A tyrosine on a short helical stretch distinguished the binding site of the target, a bacterial PTS EIIB type-4 domain-containing protein. The site also included an arginine-bearing loop and a helix that set a leucine among several glutamates.

Target sequence: MVAQPAGDLNGLVVRVDDRLFHGQILYGWANGWAEAIWLVHDIVAANSTERALYEEQMEGVKGGILTIDEALARYHSSGCSVGRCLLIVASCVDLKRLIDGGARPYEIHLANLGEGEGKISIADSVNLSKDDCNIIENLQADGLSICLRKLPQSETKPVVIPSE

Starting minibinder, 79 residues: SEDFIELVKKQAREVKKEVIKNLEEFYNGDSDLSEEEFKKLLEENAKEKAKEVREEAKKINVSDEEYERILEYILKLMI

Computed backbone of the complex, before any changes:
């Protein structure tokens, strides 16, 4: 097993990734930087078959599958200090739910958000609706660090929301 | 179903090894491929895996709906 050292990442990272758990998570995050990986998704967490399938994909990885409320409860019970922990949400709406609930990640990564009607492309594999753009801009205005990063050791790239 | 979950377990184990190897080779510089060529390789590997999953699904009478779900989960791991 080869550990991939993280750059300056410390503490909680929230990754927005509509593919949820996939090869880059397994290769780059699970075998290195992340002490725990939590898939945070209400529908997956509530469906016993979906949960079991993702749990199989995540076997050998510390962490699990949580609802948004469970993730917030875990975060707050830890005194808001969670070590090198990766939380994966599938949408900017769910990201907002975590932040509104008091989570304060060290960094937020926009990683995969698929194409769709009315969405604009801000980077390869990252497409935002108007509502997504508003969420991201508001979080940036509140001082949260939101960037593009594929692997823990990768250089970050800024997220720039085009002006209307 | 148990048959559906067991098929996913088998396929996930195989794919996890291959994904780690392929990504490690590409990012550690052991590969002559461009990023575009590497993406194409992953897509071709995914097509081949899809064929394997289809054949295995037929052997255990997995429904079309379950097949589509297996494919979704497995392909996410490969790319």
């Amino acid at each position: 097993m080869v550990a991939q050292p993280a750059g300056d990442l410390n503490g909680l990272v929230v990754r927005v990734d509509d593919r949820l758990f996939h090869g880059q998570i397994l290769y780059g995050w699970a075998n290195g930087w992340a002490e725990a990986i939590w898939l945070v998704h209400d529908i997956v967490a509530a469906n016993s078959t979906e949960r079991a399938l993702y749990e199989e994909q995540m076997e050998g990885v510390k962490g699990g599958i949580l609802t948004i409320d469970e993730a917030l409860a875990r975060y707050h019970s830890s005194g808001c200090s969670v070590g090198r922990c990766l939380l994966i949400v599938a949408s900017c709406v769910d990201l907002k739910r975590l932040i509104d609930g008091g989570a304060r990640p060290y960094e937020i990564h926009l990683a995969n958000l698929g194409e769709g009607e009315g969405k604009i492309s801000i980077a390869d594999s990252v497409n935002l609706s108007k509502d997504d753009c508003n969420i991201i801009e508001n979080l940036q205005a509140d001082g949260l660090s939101i960037c593009l990063r594929k692997l823990p050791q990768s250089e970050t790239k800024p997220v720039v929301i085009p002006s209307e | 179903s148990e048959d559906f979950i067991e098929l996913v377990k088998k396929q996930a184990r195989e794919v996890k090894k291959e994904v780690i190897k392929n990504l490690e080779e590409f990012y550690n510089g052991d590969s002559d491929l461009s990023e575009e060529e590497f993406k194409k390789l992953l897509e071709e590997n995914a097509k081949e895996k899809a064929k394997e999953v289809r054949e295995e699904a037929k052997k255990i009478n997995v429904s079309d709906e379950e097949y589509e779900r297996i494919l979704e989960y497995i392909l996410k791991l490969m790319i």

All binding outcomes were computed from predicted structures, and nothing was measured. Each variant was compared with the parent sequence, the best design up to that point, and edits were carried forward only where stated.

K9W/K16R/R69V/L77F gave a predicted loss. In the parent sequence, the binder's first helix placed K9 against target E56 and K16 against L26 and Q57. On its third helix, R69 formed a salt bridge with target E50, and L77 lay against F21, H22 and Q57. The variant could not be placed reliably, leaving the responsible edit unknown.

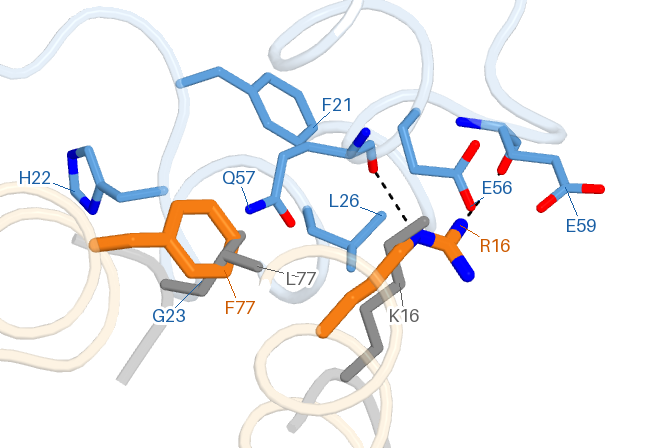
L77F and K16R near target F21, H22, L26 and Q57, with old side chains gray, new ones orange and target residues blue. Only one of the repeated predictions is pictured each time, with dashes for its possible hydrogen bonds; a bond that most other predictions lack is treated as absent in the text.

The calculation disfavored K76Y/L77E. Both binder positions had made backbone hydrogen bonds to target G23. No dependable pose emerged, although a charge in place of the packed leucine was plausibly costly.

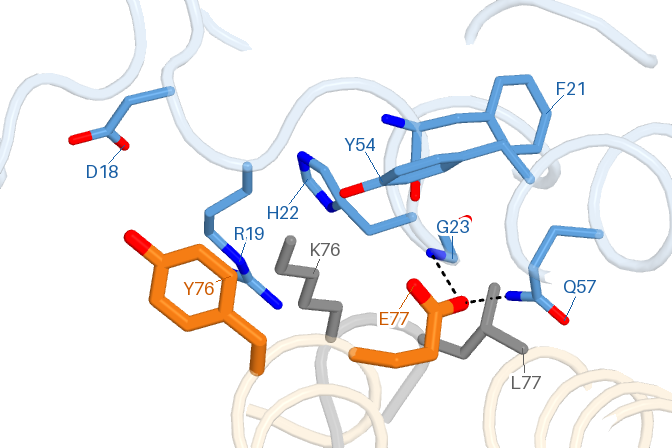
L77E and K76Y near target R19, F21, H22 and Y54.

K76N left predicted binding essentially unchanged. The asparagine kept the backbone hydrogen bond to target R19 and exchanged the lysine's bond to target Y54 for bonds to R19 and the F21 backbone, apparently an even trade.

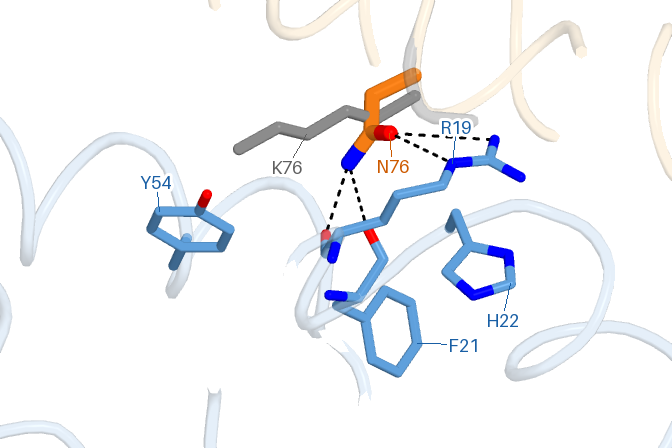
K76N beside target R19, F21 and Y54.

L23W/K59G produced a large predicted gain and became the parent sequence. On the binder's first helix, L23 had touched only target Y27, whereas tryptophan covered G23, Q24 and Y27. Its broad ring probably suited the surface left open by a glycine. The binder also shifted, bringing its I5 and V8 onto target T49. Binder loop position 59 made no lasting contact either way, but a contribution from glycine's flexibility could not be excluded.

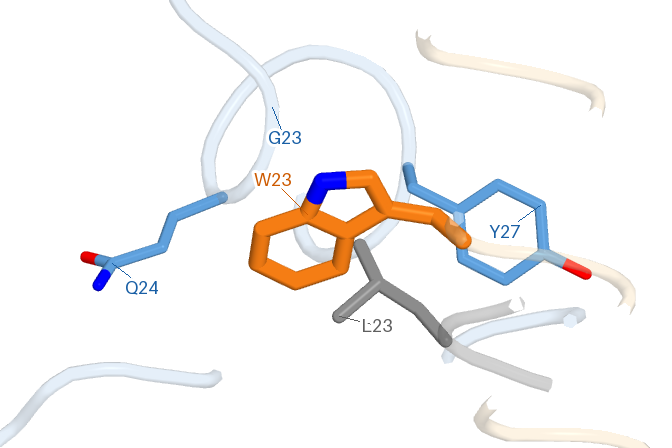
L23W beside target G23, Q24 and Y27.

By the model, F4L/A12S was much less likely to bind. On the first helix, F4 had rested on target T49 and A12 on L53 and E56. Leucine found no stable partner, serine only grazed E56, and the binder moved, separating its I5 and V8 from their partners. Both edits may have disturbed the close seating of this helix.

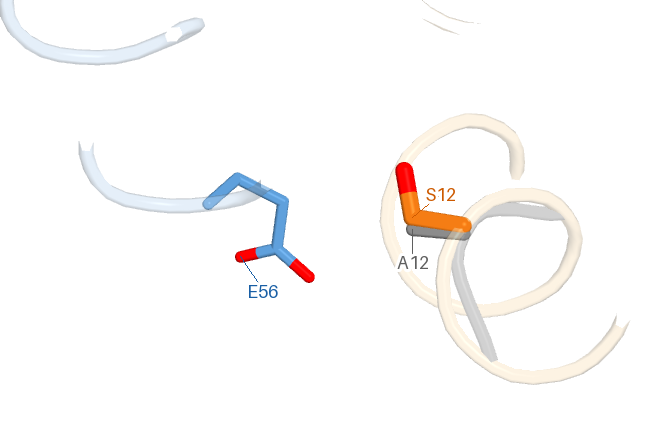
A12S near target E56, with the old binder laid onto the new pose.

R13L alone caused a large predicted loss. This first-helix arginine had lain along target E56 and formed a salt bridge with it, while leucine scarcely reached it. The position evidently benefited from a long, positively charged side chain.

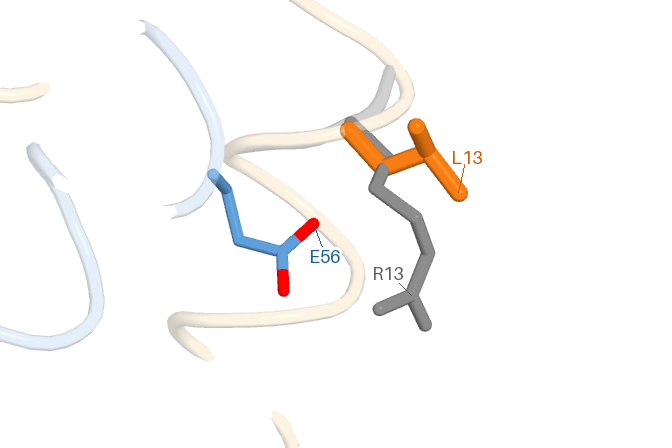
R13L beside target E56.

I20L/R69Y was strongly disfavored by the calculation. Binder L20 kept the contact with target L26 and added Y27, but tyrosine at 69 gave up the salt bridge to target E50. Binder F4 and V8 also left target T49, so the added packing seemingly failed to offset losses along the acidic helix.

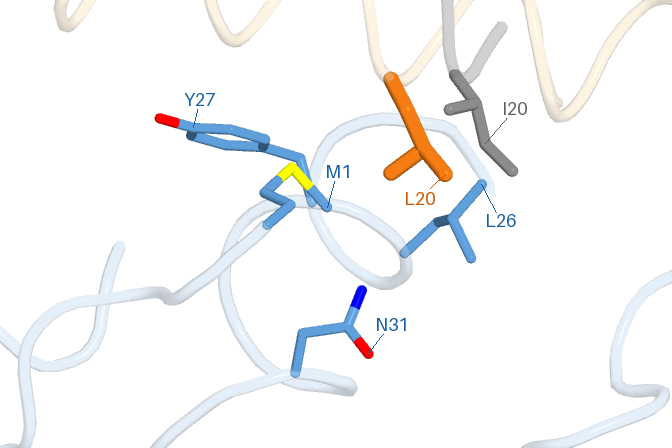
I20L beside target L26 and Y27.

A large predicted loss followed A12L/K16E/E24G/K76L, for which no trustworthy complex was obtained. Binder E24 had touched target Y27, and K76 had touched target R19. Leucine at 12 may have crowded target L53 and E56, while glutamate at 16 could not donate the lysine's hydrogen bonds to the target backbone at Q57 and E59. These effects could not be separated.

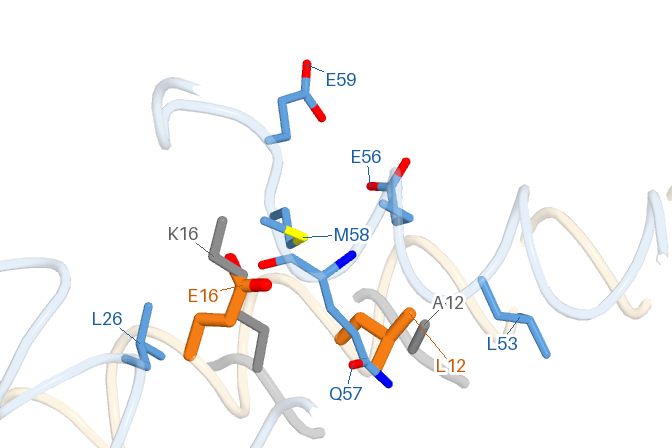
K16E and A12L near target L53, E56, Q57 and E59.

I20V/W23Q was less likely to bind, by the model. The shorter valine hardly met target L26, and glutamine retained only a glancing contact with target Y27 where tryptophan had spanned G23, Q24 and Y27. Reduced hydrophobic coverage of this helix was the likely cause.

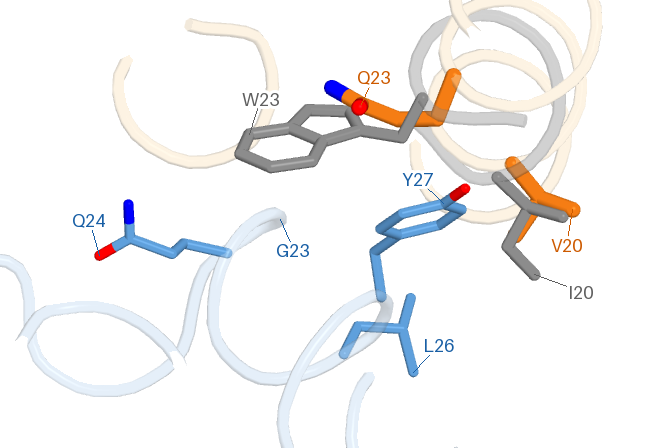
W23Q and I20V near target G23, Q24, L26 and Y27.

The calculation heavily disfavored E24P/L77Y. Binder E24 had lain against target Y27, and L77 against target L53, Y54 and Q57. The variant's placement was uncertain, but proline could have distorted the first helix, and tyrosine may have been too bulky for the leucine's site.

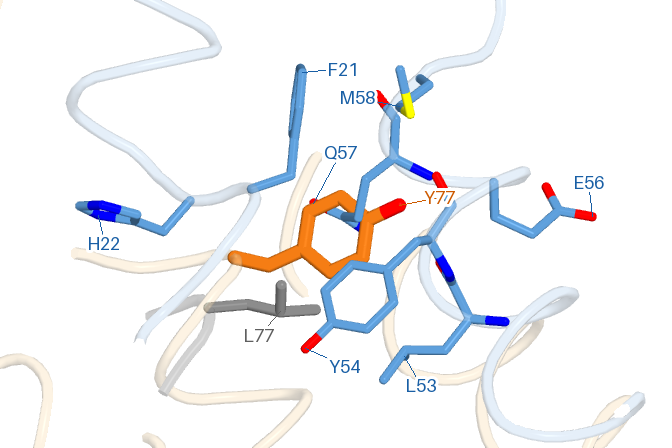
L77Y near target L53, Y54 and Q57, with the variant laid onto the earlier design's pose.

K16I/R69L brought a large predicted loss. Although no reliable pose was found, neither aliphatic side chain could have reproduced the earlier polar contacts: hydrogen bonds from binder K16 to the target backbone, and the salt bridge from binder R69 to target E50.

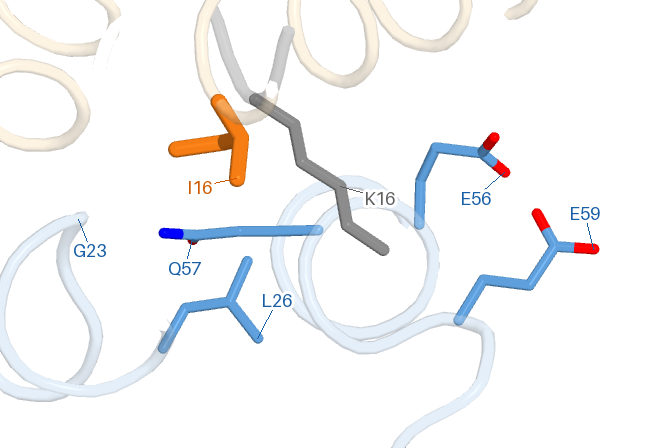
K16I near target L26, Q57 and E59.

Y73R gave a predicted gain and entered the parent sequence. The third-helix tyrosine had packed against target E50 and L53. Arginine preserved both contacts, reached target Y54 and added a salt bridge to E50, suggesting that its long stem supplied packing while its charged tip complemented the acidic surface.

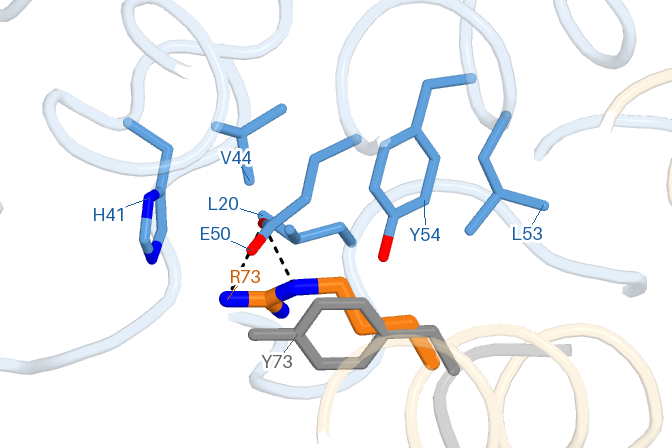
Y73R beside target E50, L53 and Y54.

I5T/K9R/A12G/R69I was favored by the calculation, and all four edits were kept. Threonine replaced packing against target T49 with a hydrogen bond, and R9 added salt bridges to target E55 and E56. G12 lost the alanine's packing but held its backbone hydrogen bond to target Q57. I69 surrendered the salt bridge to target E50, perhaps tolerably because binder R73 now engaged that glutamate. The new polar contacts may have driven the gain, though no edit was isolated.

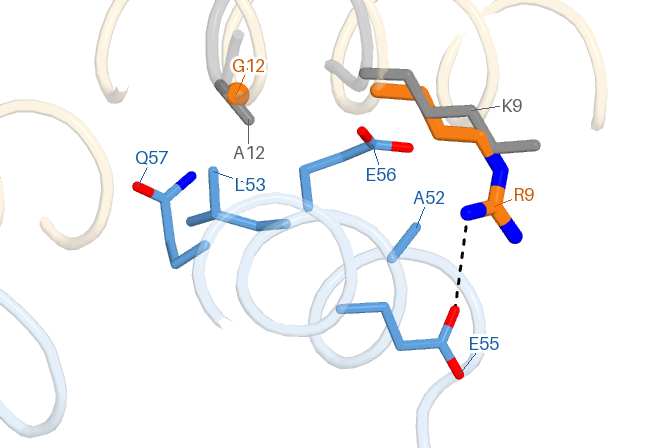
K9R and A12G near target E55, E56 and Q57.

The model rated K16R/L75R more likely to bind, and the pair was carried forward. R16 maintained the lysine's packing and its hydrogen bonds to the target backbone, while also lying against target E59. Binder position 75, on the third helix, had no persistent contact before or after. The contacts thus pointed to the broader tip of R16, without excluding an indirect effect of R75.

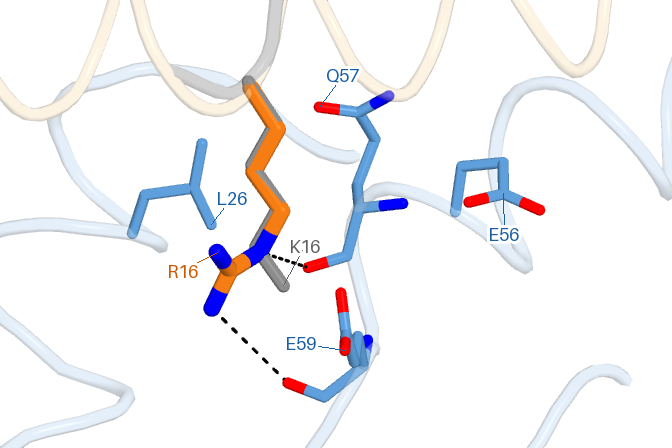
K16R beside target L26, Q57 and E59.

R13K/R16E led to a large predicted loss and could not be positioned with confidence. Lysine conserved the charge that had paired with target E56, whereas glutamate at 16 put a negative charge where arginine had met target E59 and backbone carbonyls. The reversal seemed the likelier cause.

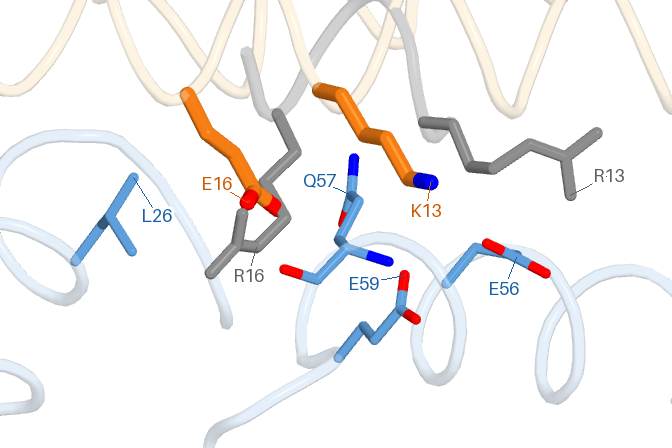
R16E and R13K near target E56, Q57 and E59.

T5L/K76W was disfavored by the calculation. Leucine still touched target T49 and tryptophan still touched target R19, but each position lost its hydrogen bond. Binder R16 and V19 also parted from target L26, and extra packing by the third helix apparently did not compensate.

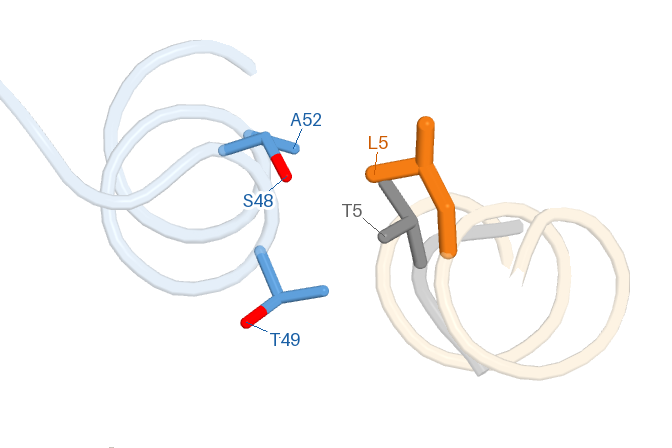
T5L beside target S48, T49 and A52.

With F4H/E66M, the model made binding far less likely. Histidine kept the phenylalanine's contact with target T49, but methionine on the third helix lost the glutamate's hydrogen bond to T49 and merely brushed target N47 and E50. That missing bond may have mattered, as may the loss of binder R16 and V19 packing against target L26.

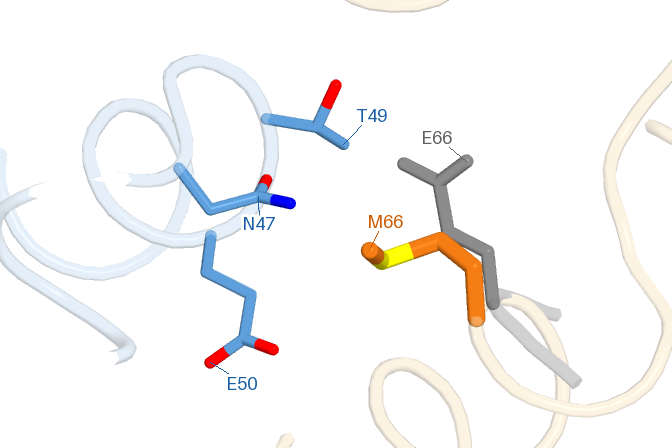
E66M near target N47, T49 and E50.

The best design overall combined I5T/K9R/A12G/K16R/L23W/K59G/R69I/Y73R/L75R. It had a confidently modelled interface and represented a large predicted gain over the start.

Final sequence: SEDFTELVRKQGREVRKEVIKNWEEFYNGDSDLSEEEFKKLLEENAKEKAKEVREEAKGINVSDEEYEIILERIRKLMI

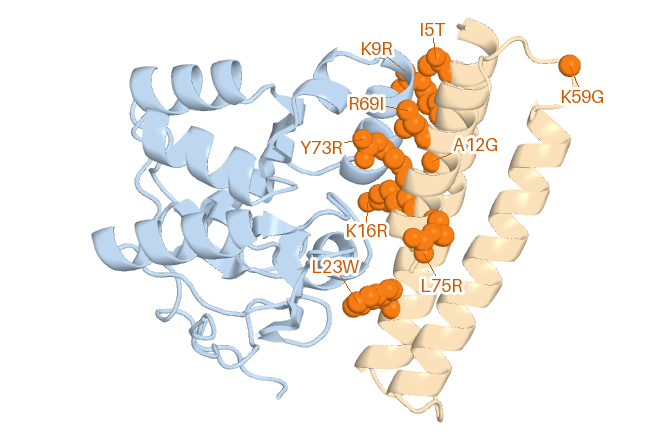
The whole final complex, with the target pale blue, the binder pale orange and side chains that differ from the start as orange spheres.

The predictions favored a binder that met the target's acidic helix and the adjoining loop with arginines: R9 and R13 at target E56, R73 at E50, and R16 at the backbone of Q57 and E59. Single edits supported R13 and R73, while the other preferences were inferred from combinations. These included a broad aromatic ring at binder position 23 over target G23, Q24 and Y27, isoleucine at 20 against target L26, and leucine at 77 against target L53 and Q57. A very small residue suited binder position 12, and target T49 was best served by packing from binder F4 and hydrogen bonds from T5 and E66.

Binder position 76 tolerated asparagine, and the charge at 69 appeared dispensable once R73 was present. The calculation disfavored variants that removed the charge at binder position 13, made 16 acidic or aliphatic, enlarged 12, shrank 20 and 23, placed proline in the first helix, or made 77 aromatic or acidic.